# Editing an antibody Fv against a bulb-type lectin domain protein

The target was a bulb-type lectin domain-containing protein from Mucilaginibacter, possibly just one domain of it: MRYTIDLNKITLANGYSIEFNYKIKKTLTVHDVVIIVIDPPYDVIYNYNVFAISLTGDFLWRIGEIGSYCWESDHCPYVEAIVNENHELVLFNWCDTAVIVNYQTGQVIRTYQTK

The starting binder, and first lead, was an antibody Fv: VH: QVQLQESGPGLVKPSETLSLTCTVSGGSISIRSLYWGWIRQPPGKGLEWIGSISLRRGTYYNPSLKSRVTISVDTSKNQFSLKMNSMTAADTAVYYCARARGTSDPDVKLNGGNDLAYWGQGTLVTVSS VL: QSALTQPPSVSGAPGQRVAISCTGSSAYIGDDNDVHWYQQLPRTAPKLLIYGSTNRHSGVPDRFSGSQSGTSASLVITGLQPEDEADYFCQSFEDSSKRFVFGTGTKVTVL

A model of the two together, with the target as the first chain:
């Protein structure tokens, strides 16, 4: 096992650990990068809830703004992360937006609506 | 796997400027949360931090050296560099580049943090006329 | 006065226990400042042994352990081996100025 999850904490095989504000809902490993989706409470606006770390325990990036599809005051946390058939990292938020992200840098490449 | 390698001249004349480059492979210098540092060690003596740079926070220098040191990053070459003016015999040392964990996000808490897990193998710089 | 002070040398016979102290002001060692430890073998770069005051880095034998109390930290080597003969440095981070601070260094001699 290359890492373990305990609530809000991820521990890498080398013993380094990283803690977030809320429990970890999902992880996805893309090459040597671990994508982490945390699960904020329903009564908190926390839309930038995706983080990336290396398998060696370095913090790499946190997801940023995606433009006019969601306002900062809306409840649009991310709920899912996948790698699509084009080998792209895709994040899905609670506001029907898919966000294609550079897995190494966290840069938003493009977005599209899912409904 | 992240690897660091120093390059530059091994001999510098007194009063001249030292210029060293650290090449990063197996990882990206563009990771904004990390510290990229220069440390030196005179023969038979201890370690002295020269300075470090973080893309998020900026550049920091040892106060005793600040007036003559410049550290910079070239993201296109995945490198960072050291320039040190007005070299003297007292500056003869092995020069290391190194990388430390850090975080620029208040919502991310590392255990330990600011430890230097990755070092170059070092390059001896002799200051001699 | 040096920012982080270590004894200049310690020695022990194979199998014995040695301890290396690292002391400084509360700006360098305290509740908010972890201490890291490095081993430097002759003519090599320093190698991280202990991070966050107590955590062994990957591949470091169990005979190395670290602790911290107040403004002091300690590296302990039990079951001393000939290959442990090296220089050892502590390091901390002064947060207000973002400075990396090394201890004065300790030479461990195996008798």
């Amino acid at each position: 096992m290359r890492y373990t999850i305990d609530l809000n904490k991820i521990t890498l095989a080398n013993g380094y650990s990283i803690e977030f504000n809320y429990k970890i809902k999902k992880t996805l490993t893309v090459h040597d990068v671990v994508i982490i989706v945390i699960d904020p409470p329903y009564d908190v606006i926390y839309n930038y809830n995706v983080f990336a770390i290396s398998l060696t325990g370095d913090f790499l990036w946190r997801i940023g703004e995606i433009g006019s599809y969601c306002w900062e005051s809306d409840h649009c946390p991310y709920v899912e992360a996948i790698v699509n058939e084009n080998h792209e990292l895709v994040l899905f938020n609670w506001c029907d937006t898919a966000v294609i992200v550079n897995y190494q840098t966290g840069q938003v490449i493009r977005t599209y609506q899912t409904k | 796997q992240v690897q660091l390698q120093e390059s530059g001249p091994g001999l510098v004349k007194p009063s001249e400027t030292l210029s060293l480059t650290c090449t990063v492979s197996g990882g990206s210098i563009s990771i904004r949360s990390l510290y990229w540092g220069w440390i030196r060690q005179p023969p038979g003596k201890g370690l002295e931090w020269i300075g470090s740079i973080s893309l998020r926070r900026g550049t920091y220098y040892n106060p005793s050296l600040k007036s003559r040191v410049t550290i910079s990053v070239d993201t296109s070459k995945n490198q960072f560099s050291l320039k040190m003016n007005s070299m003297t015999a007292a500056d003869t040392a092995v020069y290391y580049c190194a990388r430390a964990r850090g975080t620029s996000d208040p919502d991310v808490k590392l255990n330990g943090g600011n430890d230097l897990a990755y070092w170059g193998q070092g390059t001896l710089v002799t200051v001699s006329s | 006065q040096s920012a982080l002070t270590q004894p200049p040398s310690v020695s022990g016979a194979p199998g014995q226990r040695v301890a290396i102290s690292c002391t400084g002001s509360s700006a360098y060692i305290g509740d908010d400042n972890d201490v890291h430890w490095y081993q430097q073998l002759p003519r090599t770069a320093p190698k991280l042994l202990i991070y966050g005051s107590t955590n062994r880095h990957s591949g470091v034998p169990d005979r190395f352990s670290g602790s911290q109390s107040g403004t002091s930290a300690s590296l302990v080597i039990t079951g001393l081996q000939p290959e442990d003969e090296a220089d050892y440095f502590c390091q901390s981070f002064e947060d207000s100025s973002k400075r990396f601070v090394f201890g004065t260094g300790t030479k461990v001699t195996v008798l």

The site comprised target N14 to N21, Y46, F51, G57 to L60 and R62, a mix of strands and loops. VH supplied most contacts, chiefly through CDR-H3. Binder residues are marked VH or VL and numbered sequentially along each chain, not by an antibody scheme. Nothing here was measured; every structure and outcome is a prediction.

## Round 1: VH I31→A

VH I31, in CDR-H1, packed against target L60. Once it became alanine, the binder was predicted to grip far more loosely than the current lead. Alanine kept no steady contact, probably because a lone methyl group could not fill isoleucine's place beside the leucine.

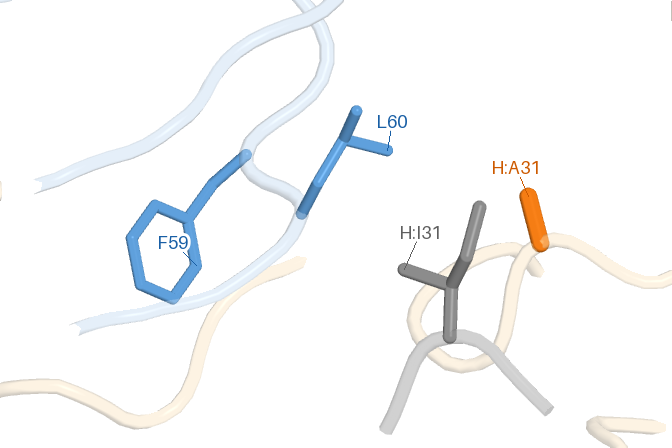
VH I31→A near target F59 and L60, with the old side chain gray, the new one orange and target residues blue. Dashes in these pictures mark polar contacts in a single prediction; the text follows the consensus of the predictions, so the two can differ.

## Round 2: VL Y51→W

The framework residue VL Y51 lay against target Y16 and hydrogen-bonded to the backbone of G15 and Y16. Following the edit, predicted binding was essentially unchanged, and tyrosine stayed.

Tryptophan packed on both residues without those bonds. The pose shifted, rearranging CDR-H1 contacts and bringing VH R56 near the like-charged target R62. Gains and losses may have cancelled.

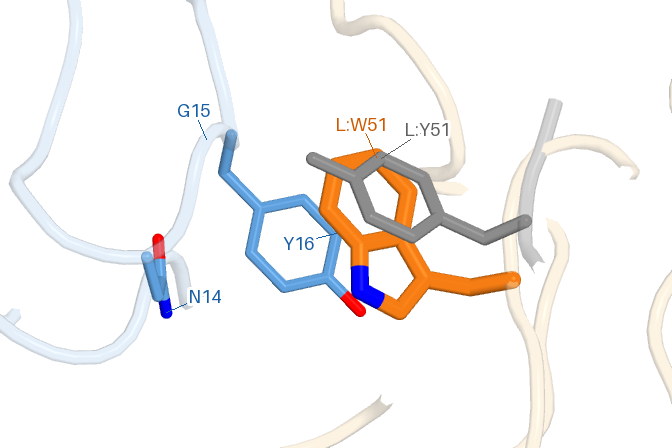
VL Y51→W near target N14, G15 and Y16.

## Round 3: VH L116→F

VH L116, in CDR-H3, had no steady target contact. Owing to the edit, the modelled complex strengthened, and this variant became the current lead. Phenylalanine made no steady contact either, so the interface did not explain the gain. The ring may have supported the loop from within the antibody.

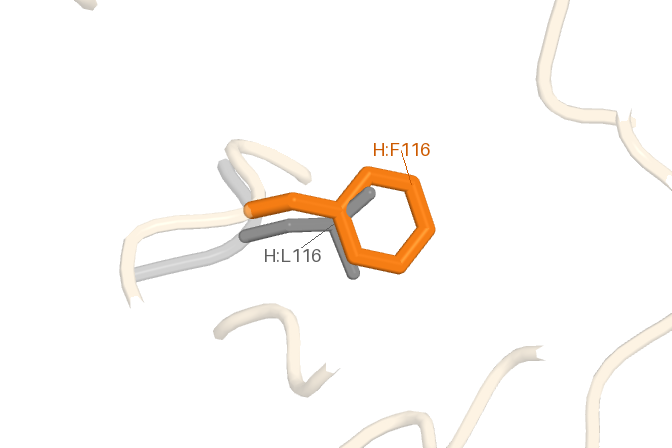
VH L116→F, with no target residue close enough to draw.

## Round 4: VH R56→G

VH R56, in CDR-H2, also lacked a steady partner on the target. For the glycine variant, predicted affinity rose above the current lead's, and the edit was kept. No contact appeared. Removing a positive charge that could approach target R62, as in round 2, may have helped, as may glycine's backbone freedom.

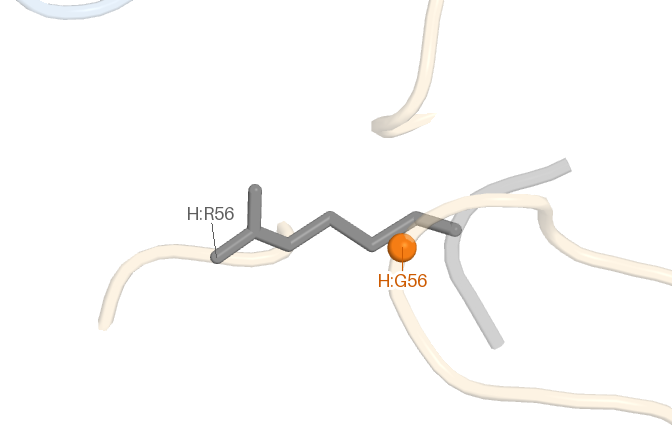
VH R56→G, with no target residue near enough to show.

## Round 5: VH T103→F

VH T103, in CDR-H3, only grazed target F59. With phenylalanine there, the binder was expected to hold much more loosely than the current lead. The new ring still hardly met F59, although VH S104 now packed on it and VL H57 on target Y16. The contacts left the loss unexplained; extra bulk may have strained the loop.

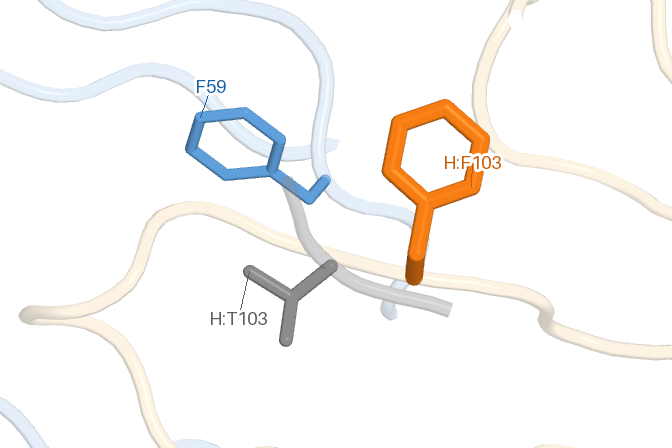
VH T103→F near target F59.

## Round 6: VH D105→Y

VH D105, in CDR-H3, packed on target F59 and R62 and formed a salt bridge with the arginine. Following the edit, the complex showed impaired binding in the prediction. Tyrosine retained only the F59 contact, suggesting that a neutral ring could not replace the charge pairing.

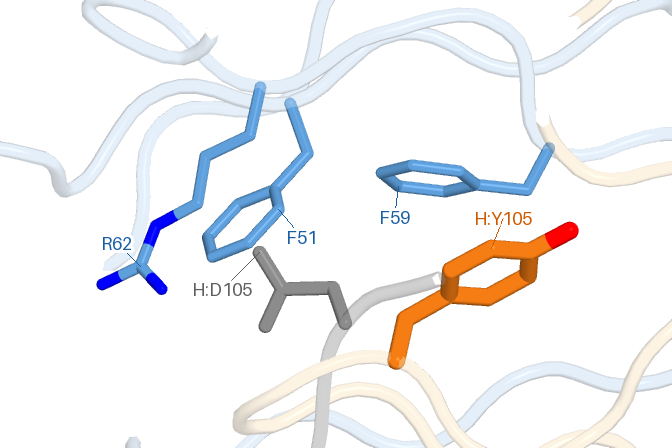
VH D105→Y near target F51, F59 and R62.

## Round 7: VH D107→L

In the same loop, VH D107 touched and hydrogen-bonded to target N21 and Y46, and made a second salt bridge to R62. With this edit, the modelled complex weakened sharply. Leucine merely packed on N21, and VH D105 stopped packing on R62. Though similar in size to aspartate, leucine has no polar groups, which probably left these partners unsatisfied.

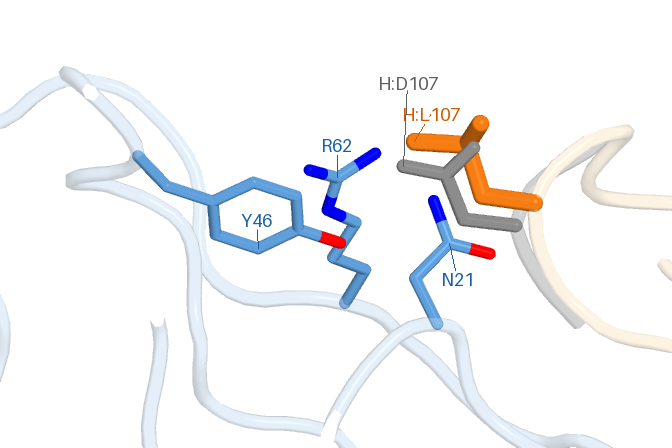
VH D107→L near target N21, Y46 and R62.

## Round 8: VH I31→M

This edit put methionine in place of the isoleucine resting on target L60. Predicted affinity fell far below the current lead's. Methionine still reached L60, and VL Y51 gained a hydrogen bond to the target Y16 backbone. Contact alone thus seemed insufficient; isoleucine's stiffer, branched shape may have fitted better.

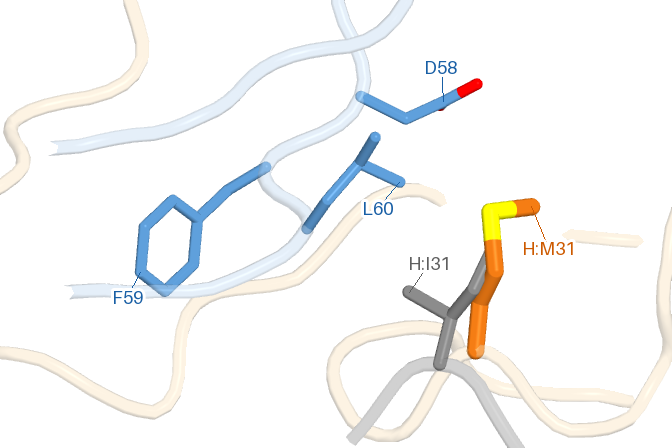
VH I31→M near target D58, F59 and L60.

## Round 9: VH V108→F

VH V108, in CDR-H3, sat against a cluster of target rings: F20, F51 and F59. Once it became phenylalanine, the predicted grip was looser than the current lead's. The ring kept all three contacts and added target I18, but VH D107 no longer packed on N21. The larger side chain likely crowded the cluster and disturbed its polar neighbour.

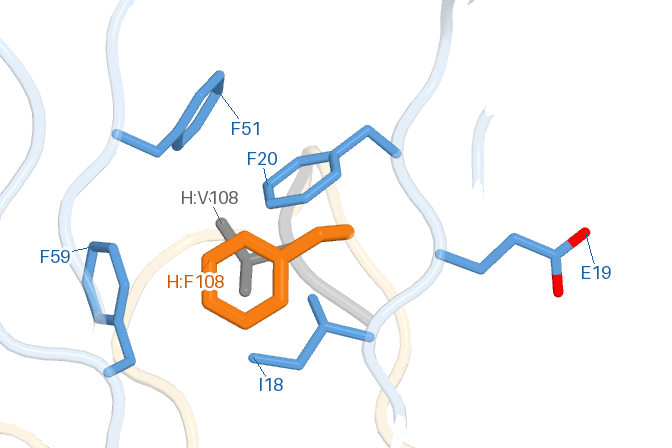
VH V108→F near target I18, E19, F20, F51 and F59.

## Round 10: VH I31→P

Here proline replaced the isoleucine beside target L60. Following the edit, computed binding was impaired, though less severely than with alanine or methionine. Proline kept the L60 contact, and VL Y51 again bonded to the target Y16 backbone. Its compact ring may have partly mimicked isoleucine's shape.

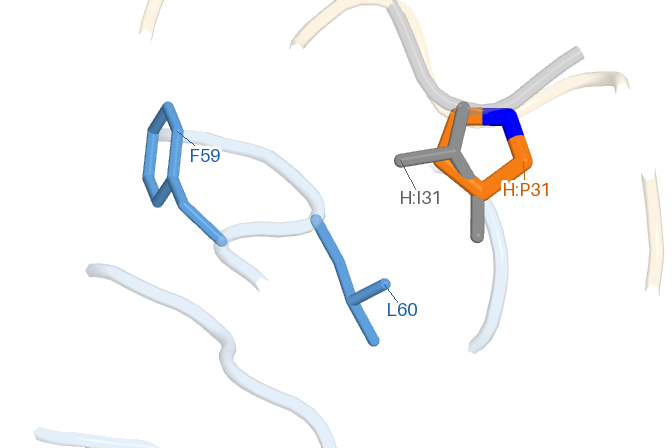
VH I31→P near target F59 and L60.

## Round 11: VH S104→D/VL Y28→N

VH S104, in CDR-H3, just brushed target F59, while VL Y28, in CDR-L1, had no steady contact. Owing to the pair, the modelled complex strengthened, and both edits entered the current lead.

Aspartate still only brushed F59, asparagine made no steady contact, and VH D105 lost its packing on target R62. These contacts did not account for the gain, and neither edit could be credited alone.

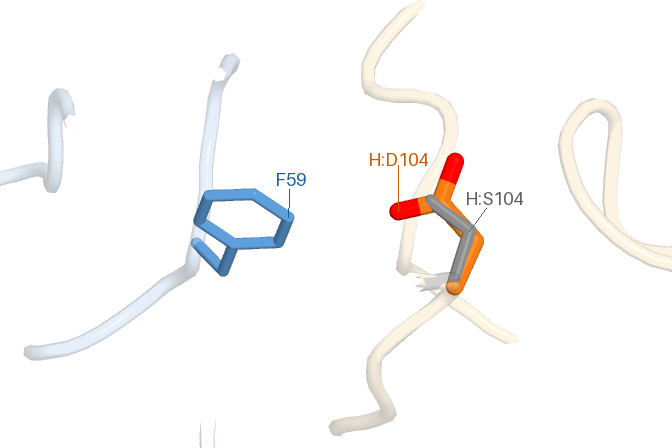
VH S104→D near target F59.

## Round 12: VH K109→R

VH K109, in CDR-H3, made a backbone-to-backbone hydrogen bond with target E19 and another hydrogen bond to N21. For the arginine variant, predicted affinity stayed about level, and lysine remained. Arginine preserved both bonds and added one to the target F20 backbone. Either long, basic side chain apparently served.

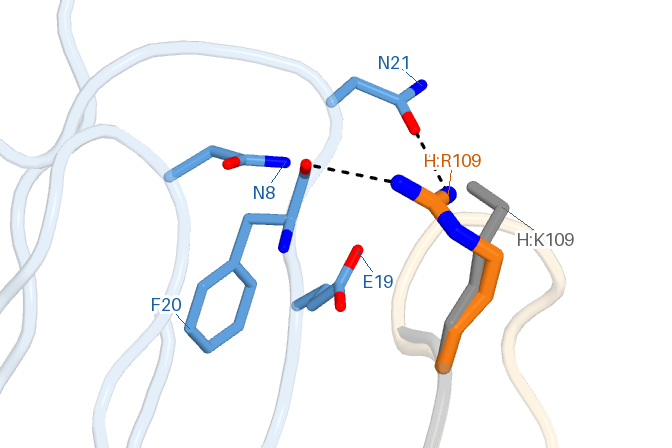
VH K109→R near target N8, E19, F20 and N21.

## Round 13: VH T103→L

This edit swapped the threonine skimming target F59 for leucine. The binder was then predicted to grip more loosely than the current lead. Yet leucine packed on F59, and VH N111 gained contacts along target G15 to S17. As in round 5, added contacts accompanied a loss, suggesting that the loop preferred small, polar threonine to larger hydrophobic residues.

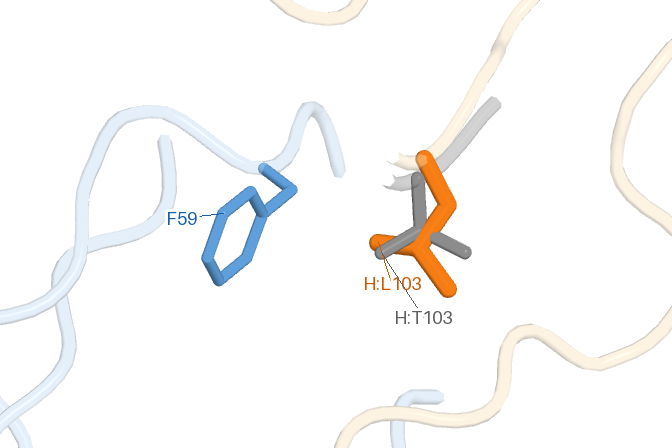
VH T103→L near target F59.

## Round 14: VH L34→Y/VH R99→A

Both old residues met target D58: VH L34, in CDR-H1, by packing, and VH R99, in CDR-H3, by a salt bridge. Following the two edits, predicted binding was severely impaired.

Alanine lost steady contact. VH Y34 packed on and hydrogen-bonded to D58, while VH R101 and Y118 also gained contacts with it. These may have been poor substitutes for the salt bridge, but neither edit was tested alone.

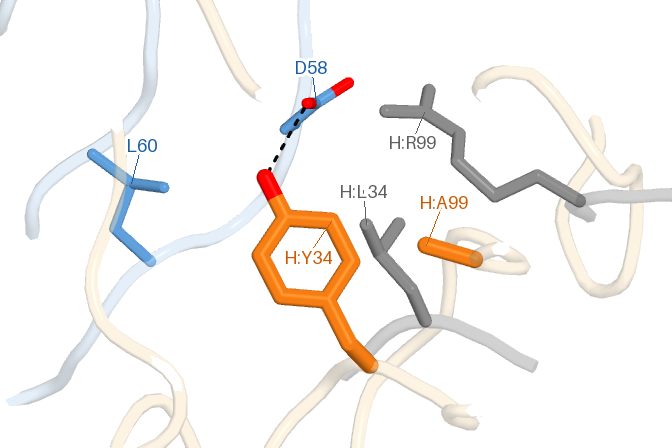
VH L34→Y/VH R99→A near target D58 and L60.

## Round 15: VH N111→P

VH N111, in CDR-H3, packed on target S17 and hydrogen-bonded to it, including backbone to backbone. With proline, the modelled complex held about as before, and the current lead stood. Proline, which lacks a backbone NH, lost the S17 bonds and packed on target E19, while VH D115 gained packing on Y16. New packing and a stiffer loop may have offset the loss.

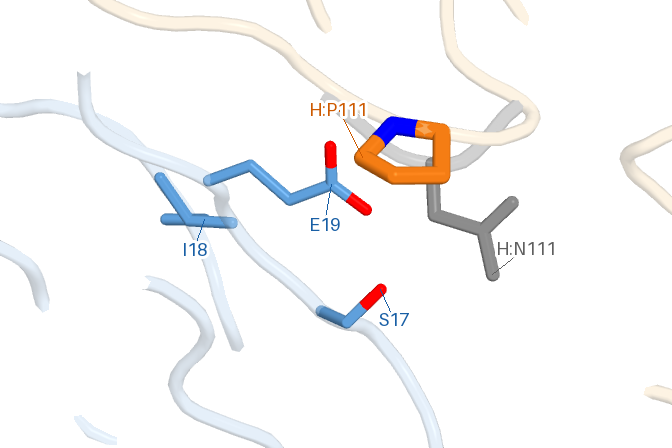
VH N111→P near target S17, I18 and E19.

## The resulting design

The best design, from round 11, carried VH R56→G/VH S104→D/VH L116→F/VL Y28→N: VH: QVQLQESGPGLVKPSETLSLTCTVSGGSISIRSLYWGWIRQPPGKGLEWIGSISLGRGTYYNPSLKSRVTISVDTSKNQFSLKMNSMTAADTAVYYCARARGTDDPDVKLNGGNDFAYWGQGTLVTVSS VL: QSALTQPPSVSGAPGQRVAISCTGSSANIGDDNDVHWYQQLPRTAPKLLIYGSTNRHSGVPDRFSGSQSGTSASLVITGLQPEDEADYFCQSFEDSSKRFVFGTGTKVTVL

Its interface was confidently modelled, and it was predicted to bind far better than the start, although none of the four edited residues made substantial target contact.

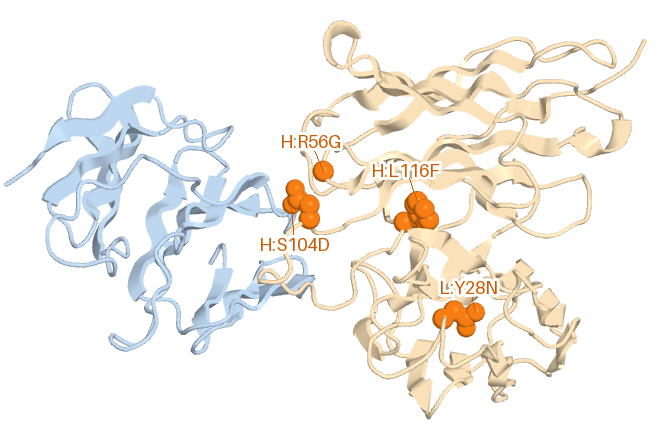
The final complex, with the target pale blue, the binder pale orange and side chains that differ from the start as orange spheres.

## What the target wants

The predictions favored aspartates at VH 105 and 107 facing target R62, with VH D107 also bonding to N21 and Y46. They favored branched hydrophobic residues of modest size: VH I31 against target L60, and VH V108 against F20, F51 and F59. At target D58, VH L34 and R99 were best left together.

The target stretch from G15 to N21 was more forgiving, accepting tyrosine or tryptophan at VL 51, lysine or arginine at VH 109, and asparagine or proline at VH 111.

The predictions argued against giving up salt bridges, reshaping VH I31, or adding hydrophobic bulk at VH 103 or 108. They favored preserving the core contacts and exploring the positions around them.